# Reading a Minibinder Interface on the Ribosomal Silencing Factor RsfS

Target, ribosomal silencing factor RsfS from Eubacteriales: MSDNSNAMVKNIYRTLDDKKAEDITVIDIRDISIIADFFVIAHGNSESHIKSLVEYIEENMEKEDYYLKQKEGNSSGKWMLLDYNNVIVHIFGKEERLFYDLERVWKDGKEIDIDQI

Starting binder, a 66-residue minibinder: GREEALEVAKLFLERIAPGLTEKVKKNFEEMLDFLEEQIEKGNDEKFDFYFSLADYSFEKYLARNQ

The two are predicted to dock like this:
């Protein structure tokens, strides 16, 4: 596990927590995926809140010289994907999170206690 | 359609499978099985979401292994 991945996850988690994202979940997917080491999943309470969370993540990550590789989203603005290479962030609306149930597909990943990384 | 797209994804997984661990291969297979389930249930929006993630994963894999 690289120190960059852990540092990125901590930065993202703290940003999400400070900005009142809900149900922040970190999943270690290294053993079951070829595309990243961690997923970070959270939801916001509105499209505006989701956009704000994304902007704060970008700001705080850039302060530590971590640059976004790619940003994706759906047309409703209620799902955003931020690709930081080994860390992928998913920010949903609450209803979209429940509907898509991304954690179900990644259930074989290991949910991480942020204090232990 | 969606059935044709799913078959293309299955063929792609078969092509890259020799380079994958069993856990990674199993995870992809479960995602493809989930996609097939959504076709059967008529859950087009959920299919499209998960198919875009599978497609993103395949493109990222190719970029990392080029």
């Amino acid at each position: 596990m690289s120190d960059n991945s852990n540092a990125m996850v901590k930065n993202i988690y703290r940003t999400l927590d400070d900005k009142k994202a809900e149900d922040i979940t970190v999943i270690d997917i290294r053993d079951i995926s070829i595309i990243a080491d961690f997923f970070v999943i959270a939801h916001g309470n509105s499209e505006s809140h989701i956009k704000s969370l994304v902007e704060y993540i970008e700001e705080n990550m850039e302060k530590e010289d971590y640059y976004l590789k790619q940003k994706e989203g759906n047309s409703s603005g209620k799902w955003m994907l931020l690709d930081y290479n080994n860390v992928i962030v998913h920010i949903f609306g609450k209803e979209e999170r429940l509907f898509y149930d991304l954690e179900r597909v990644w259930k074989d990943g290991k949910e991480i206690d942020i204090d232990q990384i | 359609g969606r059935e044709e797209a799913l078959e293309v994804a299955k063929l792609f997984l078969e092509r890259i499978a020799p380079g994958l661990t069993e856990k990674v291969k199993k995870n992809f297979e479960e995602m493809l099985d989930f996609l097939e389930e959504q076709i059967e249930k008529g859950n087009d929006e959920k299919f499209d979401f998960y198919f875009s993630l599978a497609d993103y994963s395949f493109e990222k894999y190719l970029a990392r292994n080029q």

RsfS binds the large ribosomal subunit and keeps it from joining the small one. The site has three neighbouring parts. A loop running from D31 to A36 offers mostly nonpolar side chains, with D31 at its edge. A set of strands supplies W79, L81, I88, H90 and F92, along with the polar or charged K69, Q70, E72 and D83. A helical stretch adds F99, Y100, L102, V105 and W106, with D108 just beyond.

The binder meets this surface with helices 2 and 3. At the start, its V24 and F28 cover the target's loop, F49 and Y50 sit against the aromatic and helical parts, and K60 pairs with the target's D83.

Structures and outcomes here are computed, not measured in a laboratory. Each mutant is compared with the baseline, the best design so far.

## 1. R2->Y/E45->K/Y50->H/Y61->F

The R2->Y/E45->K/Y50->H/Y61->F mutation is predicted to compromise affinity for the target. In the baseline, E45 on helix 3 lies against the target's F99 and Y100 and hydrogen-bonds to Y100. Y50 covers Y100, L102 and V105, Y61 touches I34, and R2 on helix 1 has no steady contact. The model cannot place this mutant reliably, so its new contacts are unknown. Reversing the charge at E45 may contribute, but four mutations arrive together. The baseline stays.

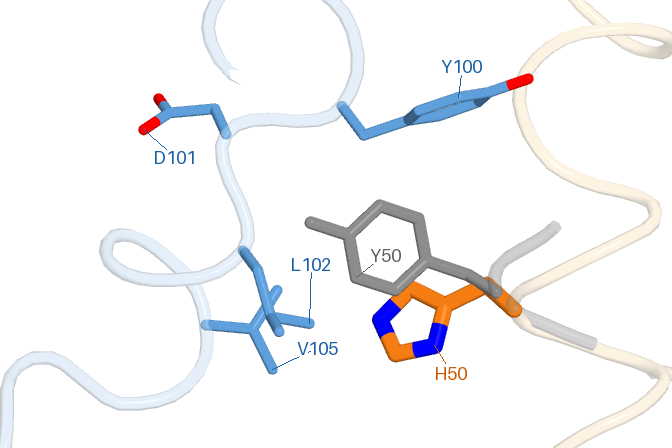
Close-up of Y50->H, with the old side chain gray, the new one orange and the target's Y100, D101, L102 and V105 blue. Only one of the repeated predictions is pictured each time, with dashes for its possible hydrogen bonds; the text goes by what most predictions agree on, which may be fewer bonds.

## 2. L20->M/V24->I/M31->L/Y50->Q

Let's talk about L20->M/V24->I/M31->L/Y50->Q. The prediction is that it hurts binding to the target. L20 and V24 cover the target's loop around I34, M31 on helix 2 touches V105, and Y50 lies over Y100, L102 and V105. Again the mutant has no dependable pose. Three of the swaps exchange one nonpolar side chain for another. Y50->Q instead removes an aromatic ring, which may be the costlier change, though nothing here isolates it. The baseline stays.

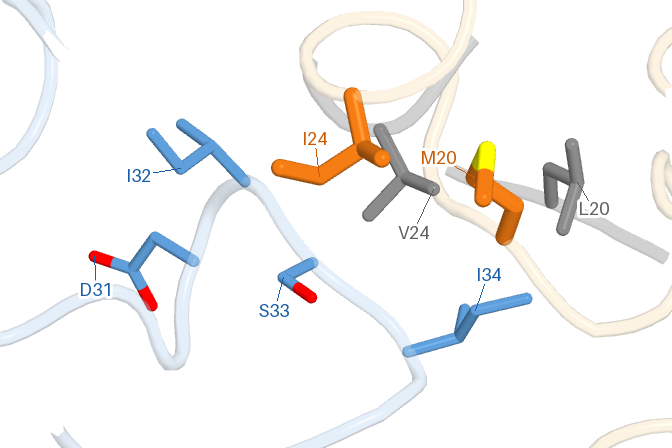
Close-up of V24->I and L20->M beside the target's D31, I32, S33 and I34.

## 3. K23->Y/F28->L/F49->R/Y61->E

According to the prediction, the K23->Y/F28->L/F49->R/Y61->E variant binds the target worse than the baseline. K23 sits by the target's D31, while F28 and Y61 both rest on I34. F49, on helix 3, nestles among W79, F92 and Y100. The mutant's own contacts cannot be read with confidence. A likely problem is R49, which brings a positive charge to an aromatic cluster, but the other three mutations could share the blame. The baseline is unchanged.

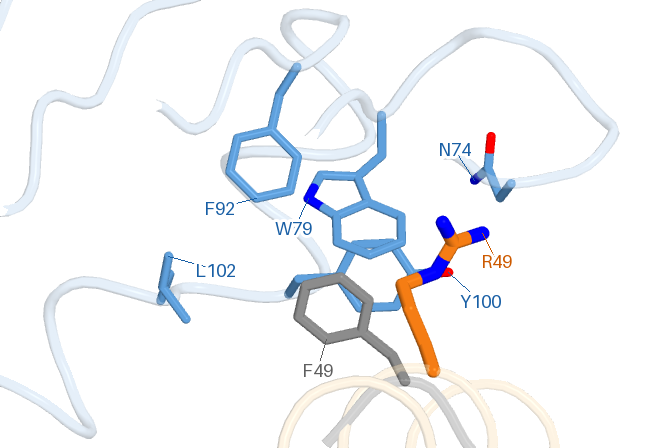
Close-up of F49->R with the target's N74, W79, F92, Y100 and L102.

## 4. S57->E

S57->E, within the binding region of the binder, is predicted to have a neutral influence on binding to the target. S57 is on helix 3, against the target's I35. The longer E57 keeps that contact and also reaches W106. Elsewhere, the binder's N27 loses its hydrogen bond to the backbone of V105, and R64 shifts its own from the backbone of I34 to that of I35. The extra reach and the lost bond may roughly cancel. S57 stays in the baseline.

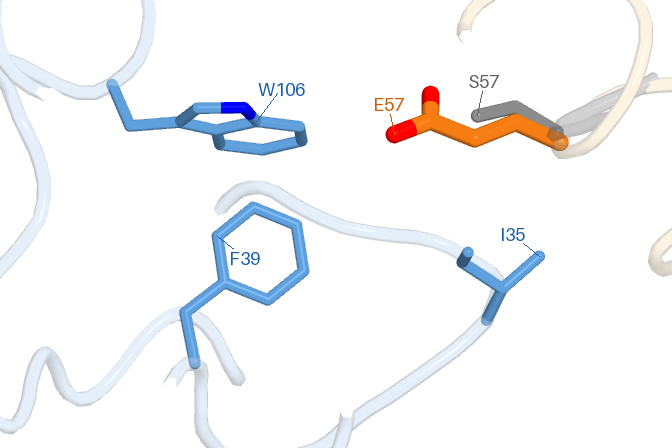
Close-up of S57->E near the target's I35, F39 and W106.

## 5. E30->K/Y61->F

The E30->K/Y61->F mutation is predicted to spare affinity for the target. On helix 2, E30 pairs with the target's K107 but sits near D108, which repels it. K30 turns this around and forms a salt bridge with D108. F61 still rests on I34, as Y61 did. N27 again loses its bond to the V105 backbone, while R64 gains one to that of I35. One charge pair simply replaces another, which may explain the level result. Neither mutation is carried forward.

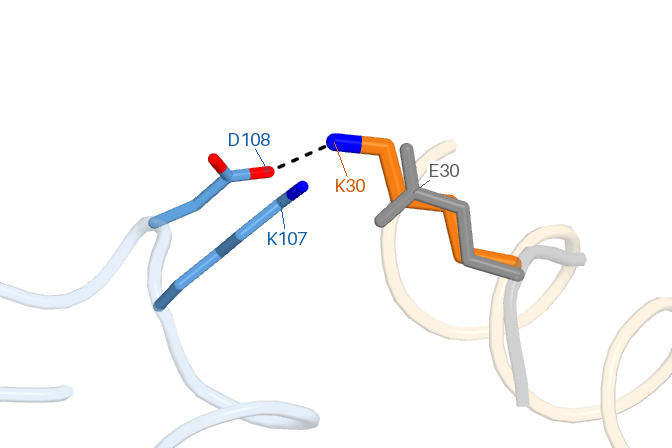
Close-up of E30->K beside the target's K107 and D108.

## 6. N27->Q/E30->K/M31->E/Y56->F

Let's talk about N27->Q/E30->K/M31->E/Y56->F. It is predicted to help binding to the target. Q27 keeps N27's contacts with I32, W106 and the V105 backbone. K30 pairs with D108, now with K107 as an unfavourable neighbour, and E31 moves from V105 to W106. On helix 3, Y56 gives up a hydrogen bond to D83, while F56 spreads over Q70, L81, D83 and I88. That broader nonpolar contact is a plausible benefit, but the four mutations cannot be separated. All four enter the baseline.

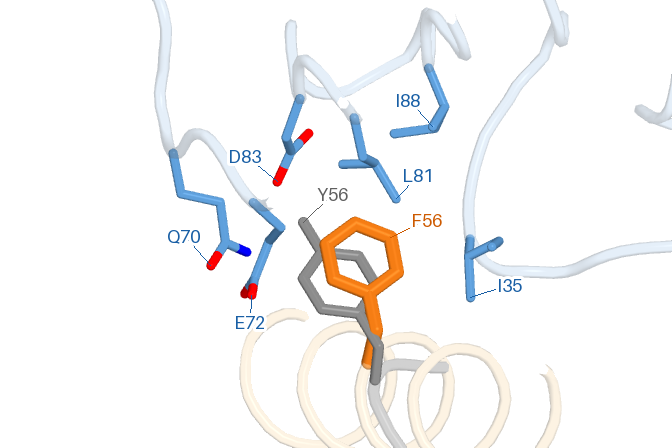
Close-up of Y56->F with the target's I35, Q70, E72, L81, D83 and I88.

## 7. V24->A/F28->P/K46->L/F56->K

According to the prediction, the V24->A/F28->P/K46->L/F56->K variant binds the target much worse than the baseline. A24 keeps only a slight touch on I32, P28 loses I34, and K56 trades its broad contact for a hydrogen bond to Q70. L46 gives up the F99 backbone bond and lies on W79 and Y100. The binder's L53 also drops away from W79 and H90. Lost nonpolar cover at 24, 28 and 56 together may explain the size of the fall, though no single mutation can be blamed. The baseline stays.

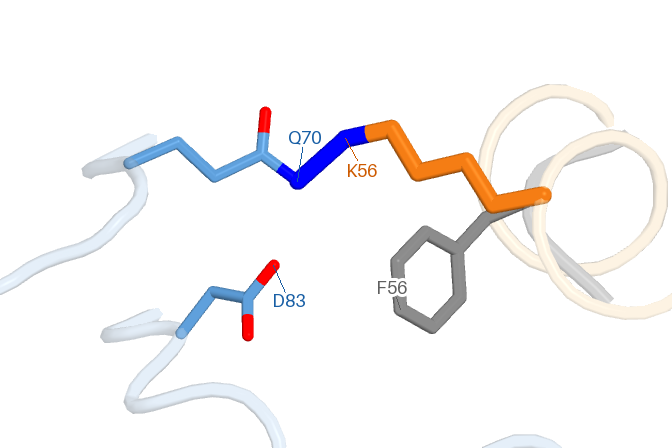
Close-up of F56->K with the target's Q70 and D83.

## 8. E45->Q/S57->D

E45->Q/S57->D, within the binding region of the binder, is predicted to strongly disfavor binding to the target. E45 contacts F99 and Y100 and hydrogen-bonds to Y100, and S57 rests on I35. The mutant has no trustworthy pose, so the contacts do not show what fails. Q45 is close to glutamate in size but has no charge, so the missing charge may matter. D57 could equally be responsible. Neither mutation is kept.

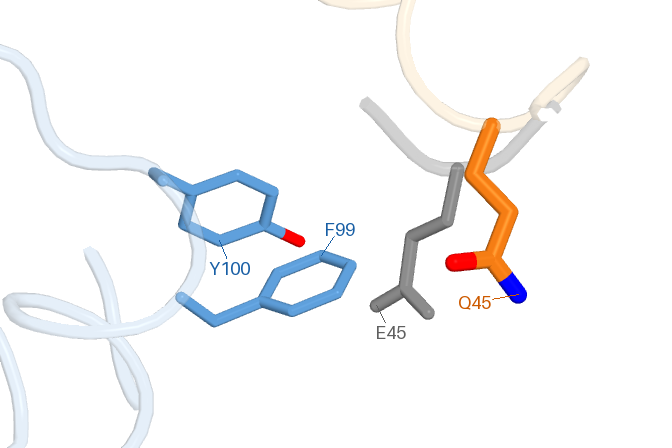
Close-up of E45->Q beside the target's F99 and Y100.

## 9. E31->Q/Y50->H/Y61->F/R64->K

The E31->Q/Y50->H/Y61->F/R64->K mutation is predicted to leave affinity for the target unchanged. Q31 stays on W106 and F61 on I34. H50 keeps L102 and V105 but loses its packing on Y100 and two of its three backbone hydrogen bonds. K64, near the end of helix 3, bonds only to the I34 backbone, where R64 also reaches I35, N85 and N86. The surviving nonpolar contacts may be enough to hold the prediction level. The baseline stays.

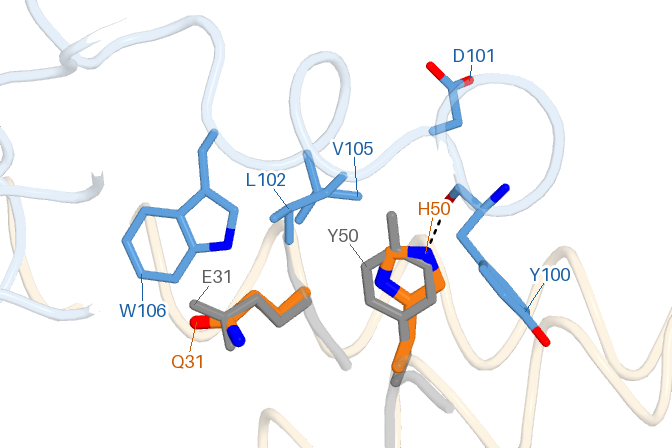
Close-up of Y50->H and E31->Q with the target's Y100, D101, L102, V105 and W106.

## 10. T21->S/S57->E

Let's talk about T21->S/S57->E. The prediction is that it helps binding to the target. Residue 21, in the loop before helix 2, grazes D31 with either side chain. E57 keeps I35 and adds W106, the same gain seen when this mutation was tried alone on the earlier baseline, where the outcome was level. The added reach may count for more in the new setting, but T21->S could also contribute. Both mutations join the baseline.

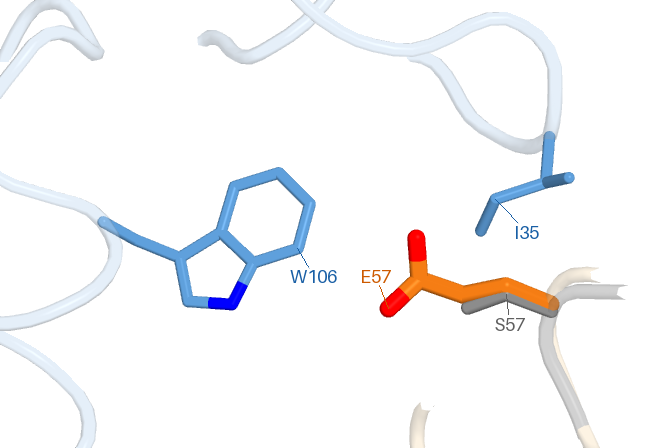
Close-up of S57->E beside the target's I35 and W106.

## 11. Y50->F

According to the prediction, the Y50->F variant binds the target better than the baseline. This mutation stands alone, so the outcome belongs to it. Y50 hydrogen-bonds to the backbone of Y100, D101 and L102, and F50 gives up all of these. What remains is the ring's contact with Y100, L102 and V105. A fully nonpolar ring may simply suit this mostly nonpolar patch better than one carrying a hydroxyl. F50 enters the baseline.

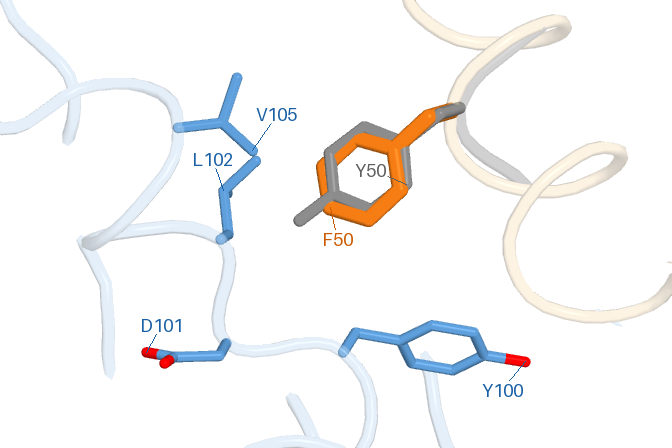
Close-up of Y50->F with the target's Y100, D101, L102 and V105.

## 12. F34->Y/K46->L

F34->Y/K46->L, within the binding region of the binder, is predicted to have a neutral influence on binding to the target. Y34, on helix 2, keeps F34's contact with V105 and adds a hydrogen bond to R104. L46, on helix 3, loses the bond to the F99 backbone but covers both F99 and Y100. A polar contact gained at one position and lost at the other may balance out. The baseline keeps F34 and K46.

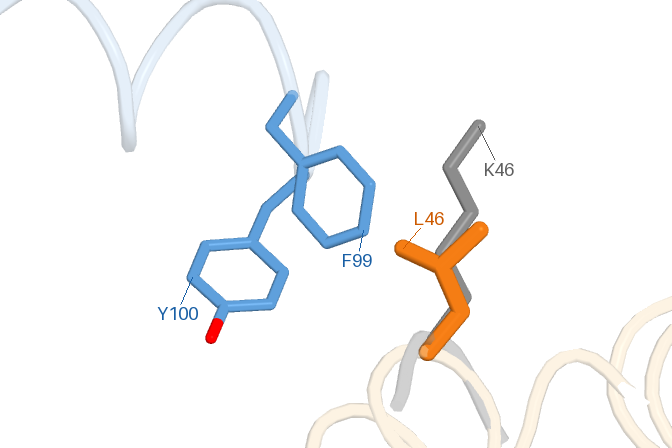
Close-up of K46->L beside the target's F99 and Y100.

## 13. K10->R/E59->R

The K10->R/E59->R mutation is predicted to boost affinity for the target. K10, on helix 1, has no steady contact before or after. E59, on helix 3, also begins without one, but R59 forms a salt bridge with the target's E72. This new pairing of opposite charges is the likely source of the gain, although K10->R is not ruled out. Both mutations are carried forward.

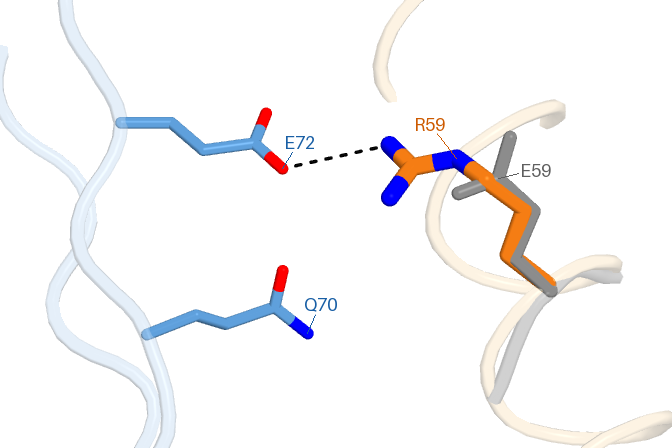
Close-up of E59->R with the target's Q70 and E72.

## 14. S21->N/F56->K

Let's talk about S21->N/F56->K. It is predicted to hurt binding to the target badly. N21 still only grazes D31. K56 gains salt bridges with E72 and D83, bonds to Q70 and touches I35, yet it leaves L81 and I88. The binder's L20 also loses I34, and L53 loses W79. New charge pairs seem not to repay the loss of an aromatic ring here, though S21->N came along too. The baseline stays.

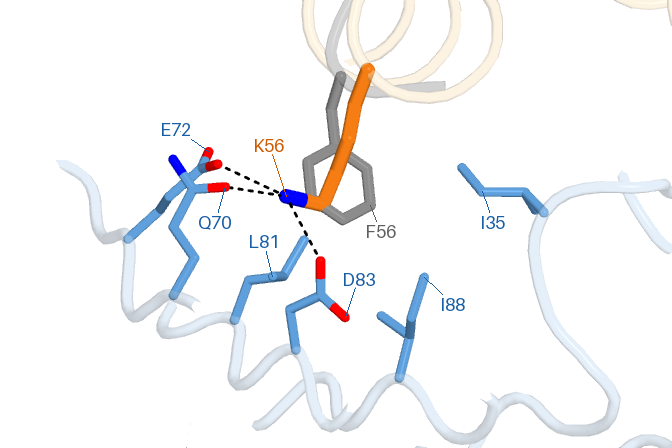
Close-up of F56->K with the target's I35, Q70, E72, L81, D83 and I88.

## 15. S52->G/R64->K

According to the prediction, the S52->G/R64->K variant binds the target no differently from the baseline. Residue 52, on helix 3, makes no steady contact in either form. R64 bonds to the backbone of I34, I35 and N85 and to the side chains of N85 and N86, while K64 keeps only the I34 backbone. Those extra bonds may add little in the model. The baseline stays.

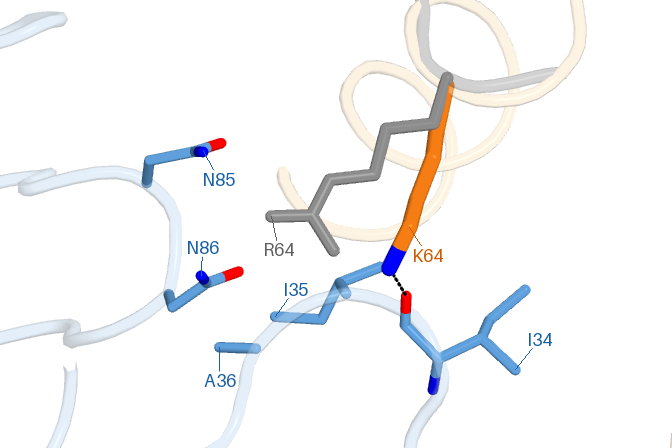
Close-up of R64->K beside the target's I34, I35, A36, N85 and N86.

## 16. R64->K

R64->K, within the binding region of the binder, is predicted to have a neutral influence on binding to the target. Now alone, K64 bonds to the backbone of I34 and I35 and to N86, losing R64's contacts with N85. Both side chains are long and positively charged, which may be why the swap is tolerated. R64 stays.

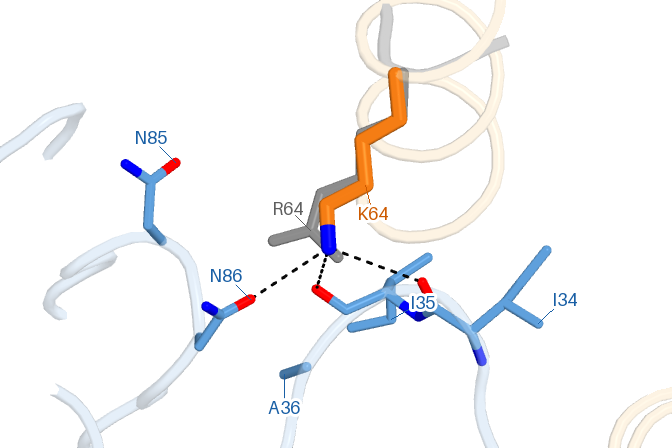
Close-up of R64->K with the target's I34, I35, A36, N85 and N86.

## The best design

The best design is the baseline left by K10->R/E59->R, and it is predicted to bind much better than the start.

Final binder: GREEALEVARLFLERIAPGLSEKVKKQFEKELDFLEEQIEKGNDEKFDFFFSLADFEFRKYLARNQ

It carries K10->R, T21->S, N27->Q, E30->K, M31->E, Y50->F, Y56->F, S57->E and E59->R.

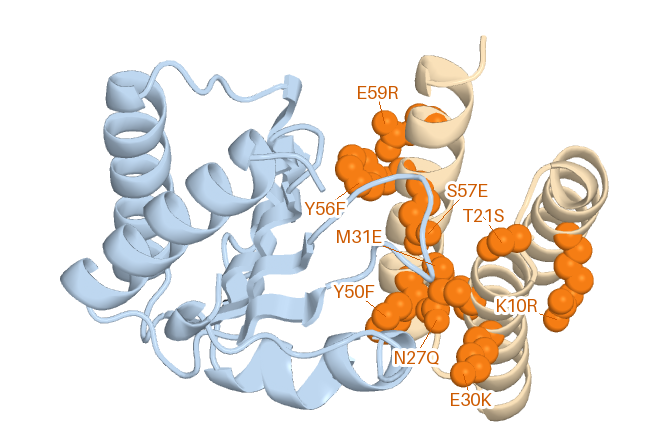
The whole final complex, with the target pale blue, the binder pale orange and the side chains that differ from the start shown as orange spheres.

## What this target wants from a binder

The predictions favor a binder whose helix 3 lays aromatic side chains across the strands and the helical stretch. Position 50 gives the clearest lesson, because phenylalanine beats tyrosine there on its own. Position 56 also appears to want phenylalanine, beside L81 and I88. Lysine there features in two large losses, each time with other mutations. Position 49 faces W79, F92 and Y100, so an aromatic is the sensible choice and a charge is best avoided.

Against the loop around I34, keep nonpolar side chains at 20, 24 and 28. Every mutant that changes them is predicted to do worse, always in combination. Position 61 accepts tyrosine or phenylalanine.

Charges work best at the edges, opposite a partner: lysine at 30 for D108, arginine at 59 for E72, and lysine at 60 for D83. Glutamate at 45 is worth keeping, since both mutants that replace it do worse. Glutamate at 57 reaches W106 and is predicted to be neutral or part of a gain, while aspartate appears only in a large loss. Position 64 takes arginine or lysine.

Above all, avoid trading buried nonpolar contact for new polar bonds. A longer list of hydrogen bonds does not by itself mean a better prediction.